Fitting a minibinder to the helical face of a CBS domain protein

This site asks a binder to deal with two kinds of chemistry at once. Its helices expose nonpolar side chains, which gain from being covered, right beside arginines and an aspartate, whose charges are costly to bury without a partner. The target is a CBS domain-containing protein from Verrucomicrobiota, and the minibinder has 68 residues. All structures and binding effects here are predictions, and experiments might tell a different story.

Target sequence: MNTSISTLLRRKGSTAFSVAPNVTVAEAVHEMNSHKVGSVLITDGGRLVGIFTERDVLTRVVPADIDPKKHAVAEVMTRDPLTIAPEATVQEVMDIFANRRFRHLPVIVDGRVVGLISIGDVSRWVADTHRHEAEQLKQYITGGYSV

Starting binder: QERAYSREEFFRLALIYGELEAASDNGDYESMIRILRENFRSPEELEEFFEFFGLDRREFARLLRLLQ

This is the structural model for those sequences.
Amino acid sequence: MNTSISTLLRRKGSTAFSVAPNVTVAEAVHEMNSHKVGSVLITDGGRLVGIFTERDVLTRVVPADIDPKKHAVAEVMTRDPLTIAPEATVQEVMDIFANRRFRHLPVIVDGRVVGLISIGDVSRWVADTHRHEAEQLKQYITGGYSV
Amino acid sequence: QERAYSREEFFRLALIYGELEAASDNGDYESMIRILRENFRSPEELEEFFEFFGLDRREFARLLRLLQ
């Protein structure tokens, strides 16, 4: 599908939550929980410097026995994360998610965050957009073959 | 284990995710169980699906027990 991410952001909203690099891991986790999101962006002076996710808690914080109240989120975040432009297509983003274990992609224009696309956002869009095709294929198969 | 999905595999999984989410939104847990049973043959496949989409295993713990 050649639909742009900007179209998706316009339809689904583009809210992305962020924290400063010097907040603690515990504060970053609290921000994620209070907004019911799986990631927060790390910004410094309006610039994106990292991303911190629930996966990072499982793979970096817990295994290293890091005290979340005593360590800055910048110590465990992913620095300089992969980003996309709003002109990127849904297909390009699907390819990134299919080939990588990222679940979130910041959307950037001129060094500024304009939104965040999650694997769930893309998956919901794909399912909603192609529900009719799936239903038509099921009807064709069923109607052409007696069960 | 972590692996890359083909475009076709991701598309199929995205459709399953969307159907599951619609059933969950309607509180239709029987359909959720049916969707999971029809599309995943093993606990390993199901765990990969949950991990890939970042689904909360606690929310599905009851459903996982019913699938086994």

Swaps are always in the binder, and the residues they touch are the target's. Each mutant is built on, and compared with, the working design, the best one so far.

The first mutant pairs Ala4Leu with Phe10Trp. Ala4, in the binder's N-terminal loop, rests on target Asn99, while Phe10, in helix 1, sits among Met94, Phe97, Ala98, Ile119 and Val122. The pair scores below the starting design and is dropped. No reliable complex emerges; tryptophan may be too large for that patch, but either swap could be responsible.

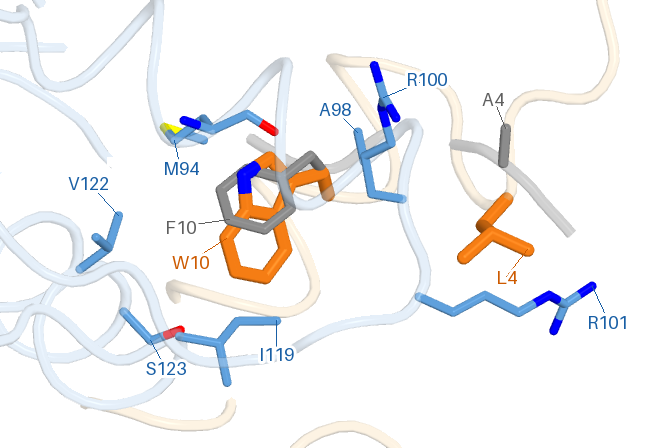
Phe10Trp and Ala4Leu, with old side chains gray, new ones orange, and target residues including Met94, Ala98 and Ile119 blue. Each close-up shows one of several predicted models, with close polar atoms joined by dashes; some don't hold up in repeat predictions, and the text doesn't count them.

Glu21Ser removes a helix 1 carboxylate that lies against target Arg124 and forms a salt bridge with it. Predicted affinity increases, and the swap is kept. Serine still touches Arg124, while binder Phe11 gains contact with target Met94. An exposed salt bridge is often worth little, and the shorter side chain may let the helix settle better.

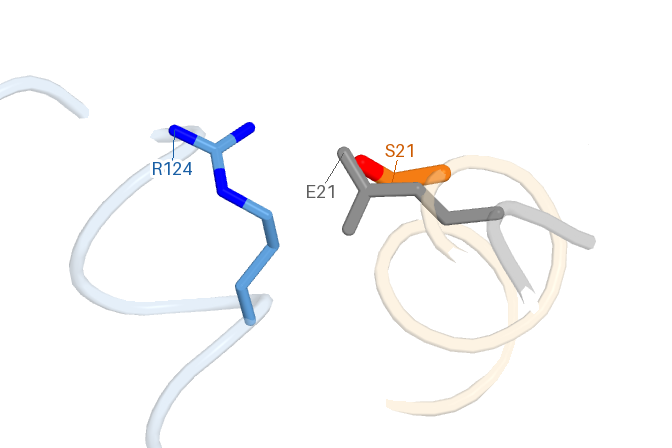
Glu21Ser beside target Arg124.

Ala14Met lengthens a helix 1 side chain that rests on target Ser123. This mutant scores below the working design. Methionine reaches Met94 and Val122 as well, but the binder shifts, losing contacts at Phe10 and Phe11 and the backbone hydrogen bond from its Tyr5 to target Ala98. The added bulk seems to displace its neighbours.

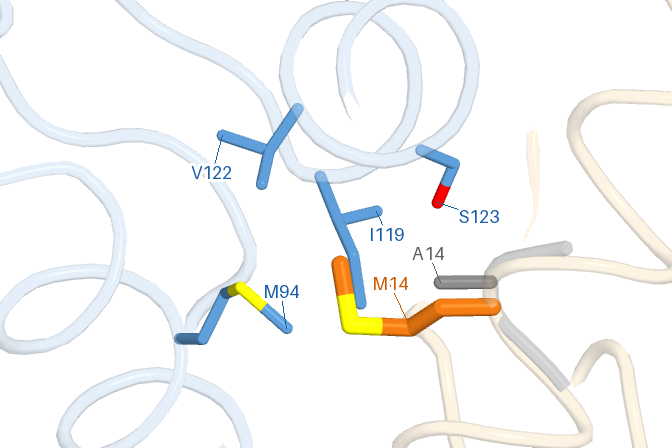
Ala14Met among target Met94, Ile119, Val122 and Ser123.

Next, Arg7Lys, Ala14Gln, Glu19Arg and Glu51Asp come together. In helix 1, Arg7 touches target Gln91 and pairs with Asp95, Ala14 meets Ser123, and Glu19 grazes Ala127 and Arg131. Glu51, in helix 3, pairs with target Arg55 and has a backbone hydrogen bond to Arg103. Predicted affinity decreases sharply. With no dependable structure, the loss cannot be traced to one swap.

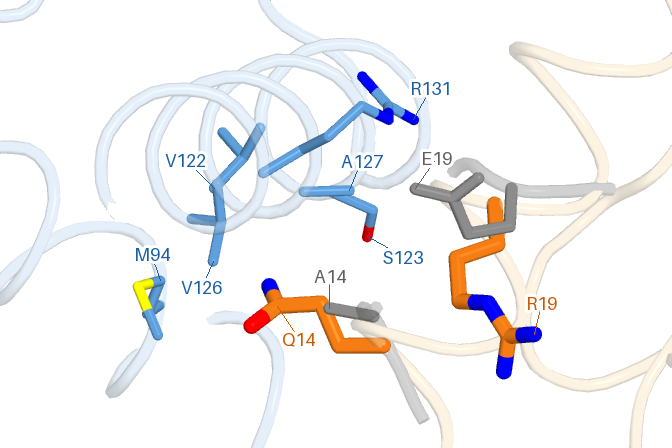
Ala14Gln and Glu19Arg near target Met94, Ser123, Ala127 and Arg131.

Ala14Val and Leu15Gln change adjacent residues, the alanine on target Ser123 and the leucine on Val126, Ala127 and His130. The result scores far below the working design, and the binder cannot be placed with confidence. Valine is a poorer helix former than alanine and glutamine gives up a nonpolar surface, so both are plausible causes.

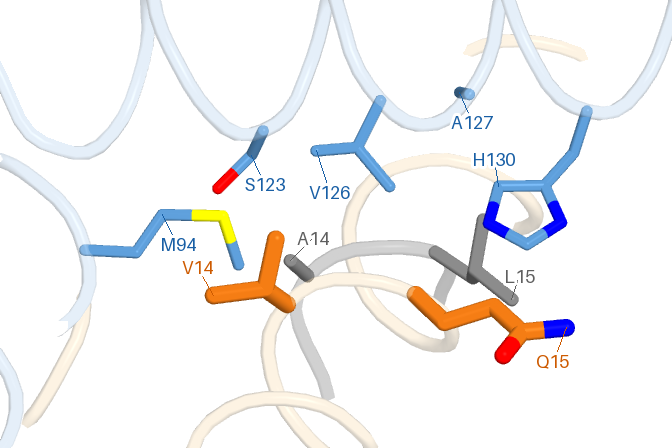
Ala14Val and Leu15Gln facing target Ser123, Val126, Ala127 and His130.

Gly18Val comes with Phe52Leu. Gly18, in helix 1, only brushes target Ser123, Arg124 and Ala127. Phe52, in helix 3, lies against Ala98, Arg100 and Ile119, with a backbone hydrogen bond to Arg103. Predicted affinity increases, and both swaps go forward. Valine now sits snugly on the residues glycine skimmed, and leucine keeps Ile119 and the hydrogen bond. Filling the gap at position 18 is an attractive explanation, though neither swap is tested alone.

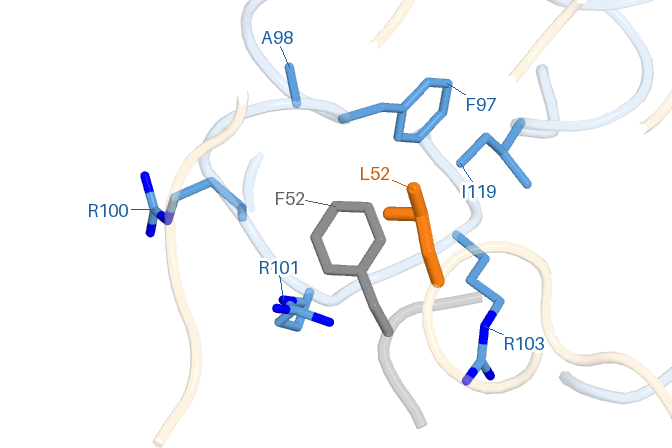
Phe52Leu with target Phe97, Ala98, Arg100, Arg101, Arg103 and Ile119.

Tyr5Phe takes the hydroxyl off a loop residue that leans on target Ala98 and hydrogen-bonds to it, backbone to backbone. The mutant scores above the working design and replaces it. The backbone bond survives, and the ring moves onto target Arg100, which also picks up binder Arg3, Glu48 and Glu51, although Glu51 loses other salt bridges. The plain ring may let the loop gather more closely around that arginine.

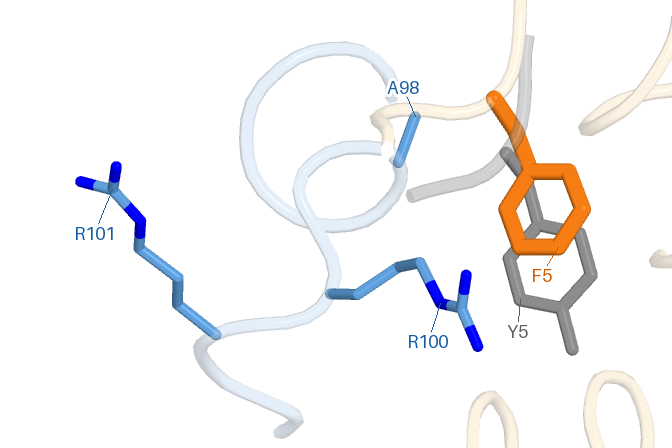
Tyr5Phe beside target Ala98, Arg100 and Arg101.

Glu59Phe alters a helix 4 residue with no lasting contact to the target. Predicted affinity decreases. The phenylalanine finds no partner either, and binder Arg3, Phe5 and Glu48 let go of target Arg100. Local contacts do not explain this distant effect.

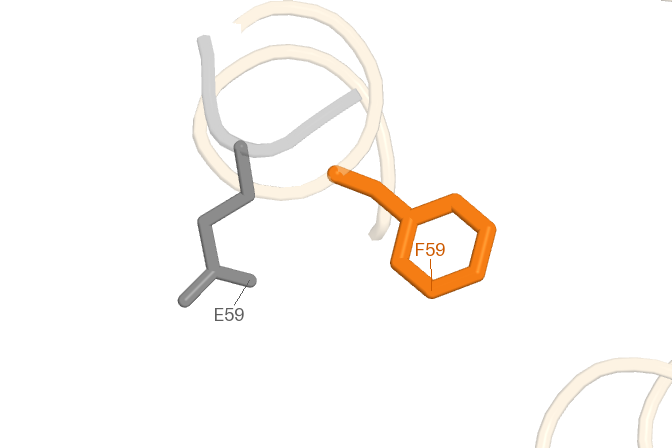
Glu59Phe, with the old binder overlaid on the new pose and no target residue near enough to draw.

Ala4Val enlarges the loop residue resting on target Asn99, and it scores below the working design. Valine only grazes Ala98 and Asn99, and the same links to target Arg100 disappear as binder Glu2 engages Arg101. The branched side chain probably disturbs this arrangement of the loop.

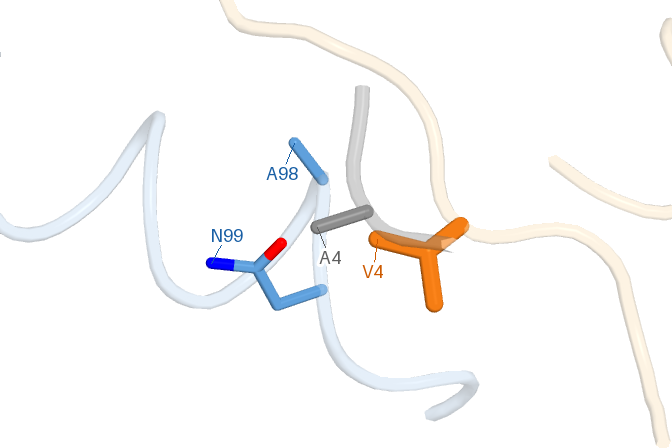
Ala4Val next to target Ala98 and Asn99.

Another mutant combines Glu2Pro, Ala14Met, Ala22Glu and Glu51Asp. Beforehand, Glu2 in the loop and Glu51 both pair with target Arg100, Ala14 touches Ser123, and Ala22 in helix 1 has no stable partner. Predicted affinity increases, so all four are kept. Pro2, Arg3 and Phe5 of the binder now engage target Arg101. Met14 spans Met94, Ser123 and Val126, Glu22 forms a salt bridge with Arg131, and Asp51 forms one with Arg103. Methionine was unfavourable alone, so its companions may either accommodate it or outweigh its cost.

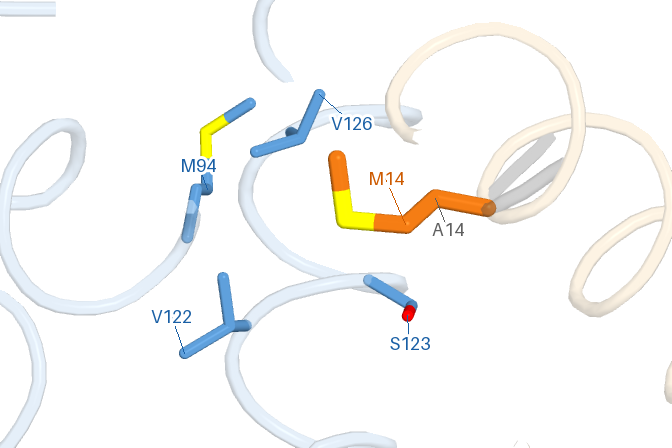
Ala14Met against target Met94, Val122, Ser123 and Val126.

Ala4Val returns on this new background, where the alanine still touches target Asn99. Predicted affinity is essentially unchanged, and alanine stays. This time valine holds the Asn99 contact, which suggests that the rearranged loop has room for it but no use for the extra bulk.

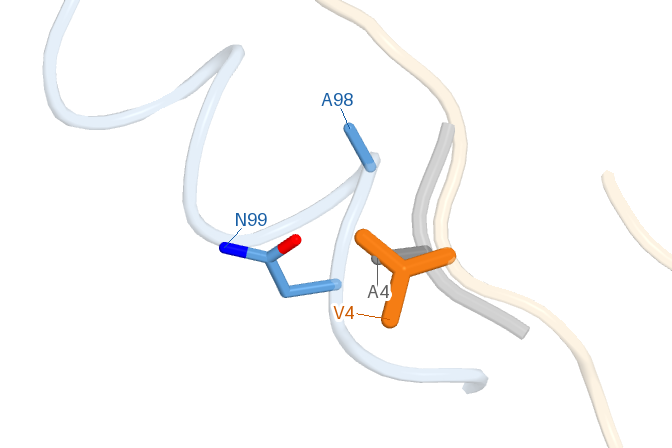
Ala4Val with target Ala98 and Asn99.

Phe5Ser removes the ring lying on target Ala98 and Arg101, at the residue whose backbone bonds to Ala98. It scores far below the working design. Serine makes no lasting contact, and binder Pro2 and Arg3 come away from Arg101. Since tyrosine and phenylalanine can both support the backbone bond, an aromatic ring probably anchors the loop.

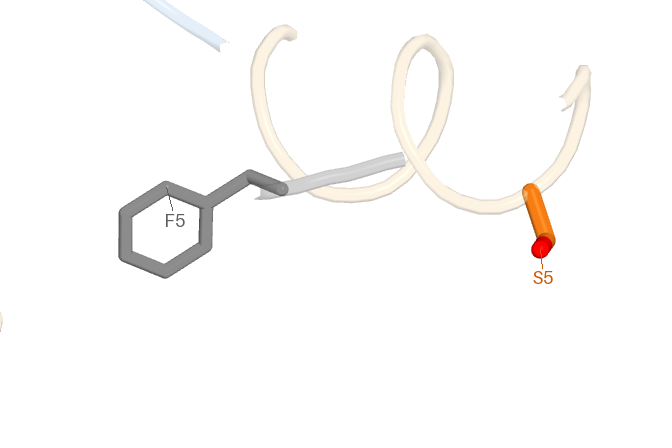
Phe5Ser, with the old binder overlaid on the new pose and no target residue within drawing range.

Phe10Tyr and Glu22Asp modify the ring on target Met94, Phe97, Ala98 and Ile119 and the carboxylate paired with Arg131. Together they decrease predicted affinity steeply. Tyrosine keeps the same neighbours, aspartate switches to Arg124, and binder Phe5 loses its backbone bond. A hydroxyl in nonpolar surroundings could be costly, as could the shorter reach of aspartate.

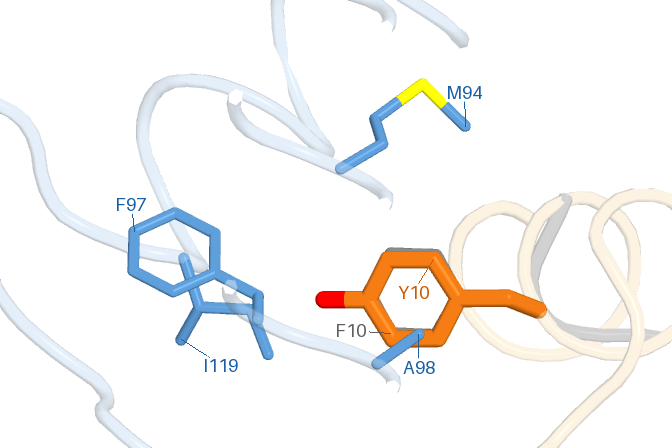
Phe10Tyr among target Met94, Phe97, Ala98 and Ile119.

Phe11Tyr adds a hydroxyl to the helix 1 ring that touches target Met1, Val126 and His130. It scores about level with the working design and is not adopted. Tyrosine stays on Val126 and hydrogen-bonds to His130, perhaps just repaying the packing it gives up.

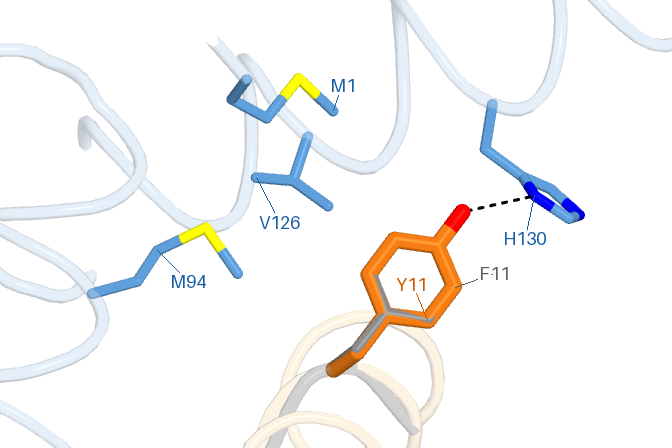
Phe11Tyr near target Met1, Met94, Val126 and His130.

Phe10Met, Met14Ala, Leu52Glu and Phe53Thr change helices 1 and 3 together. Phe10 and Met14 cover the patch around target Met94, Leu52 touches Arg101 and Ile119, and Phe53 also meets Ile119. The mutant scores far below the working design and gives no trustworthy complex. Removing so much nonpolar surface at once is the likely reason.

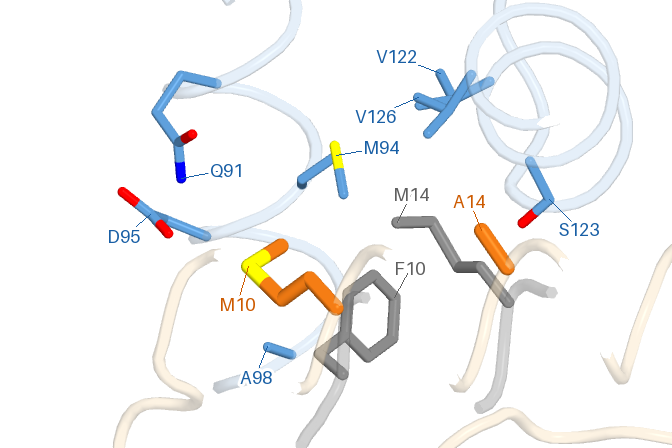
Phe10Met and Met14Ala near target Met94, Ala98, Val122, Ser123 and Val126.

Arg7Ile replaces the side chain that lies along target Gln91 and pairs with Asp95. Predicted affinity decreases. Isoleucine touches Met94 and Asp95 but cannot answer the aspartate's charge, which probably costs more than the new packing returns.

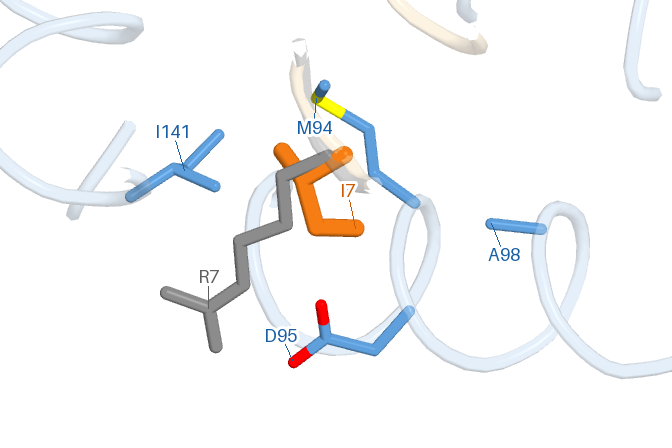
Arg7Ile near target Met94, Asp95 and Ala98, with the old binder overlaid on the new pose.

Phe53Ile exchanges the helix 3 ring on target Ile119 for a smaller, branched side chain. The mutant scores far below the working design. Isoleucine loses Ile119 and merely brushes Arg103, while binder Met14 moves from target Met94 to Ile119. Being nonpolar is apparently not enough here without the ring's reach.

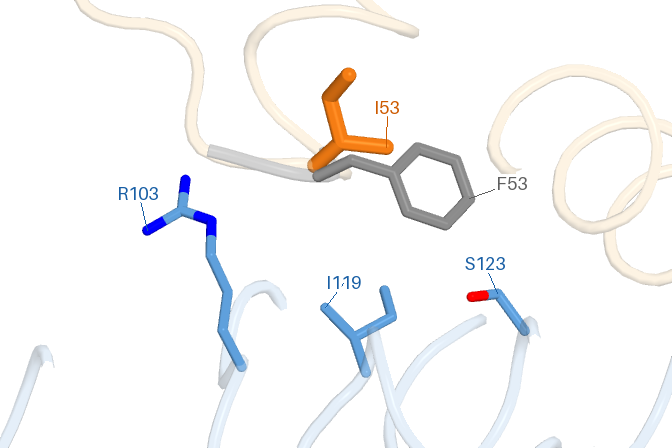
Phe53Ile with target Arg103, Ile119 and Ser123.

The best design overall carries Glu2Pro, Tyr5Phe, Ala14Met, Gly18Val, Glu21Ser, Ala22Glu, Glu51Asp and Phe52Leu, and its predicted affinity is far above that of the start.

Final binder: QPRAFSREEFFRLMLIYVELSEASDNGDYESMIRILRENFRSPEELEEFFDLFGLDRREFARLLRLLQ

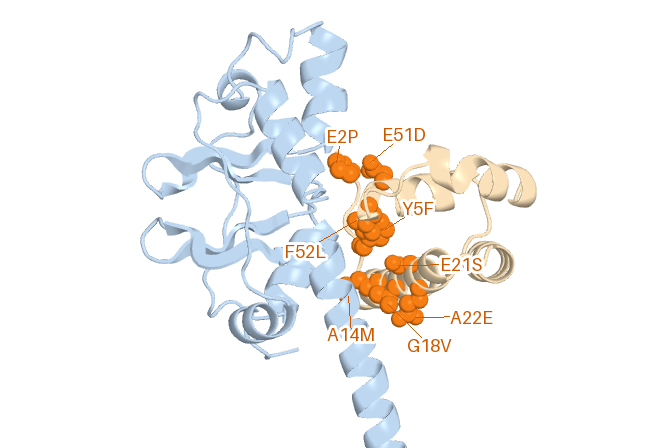
The final complex, with the target pale blue, the binder pale orange, and side chains that differ from the start as orange spheres.

The predictions favour a nonpolar centre, with binder Phe10 on the target's Met94, Phe97, Ala98 and Ile119, and with Leu52 and the full ring of Phe53 also covering Ile119. Helix 1 extends this surface through Leu15 and Val18, and position 11 accepts phenylalanine or tyrosine. Position 14 depends on context, with methionine favoured only alongside other swaps. In the loop, phenylalanine is preferred at position 5, where it appears to support the backbone bond to target Ala98, and alanine is enough at position 4.

Around that centre, the favoured design pairs binder Arg7 with target Asp95, Glu22 with Arg131 and Asp51 with Arg103, although only the first is probed by a single swap. Not every salt bridge earns its place, since serine scores above glutamate at position 21. The predictions argue against removing the rings at positions 5 and 53, against the combinations that make the nonpolar centre more polar, and against adding an aromatic side chain at position 59, away from the target.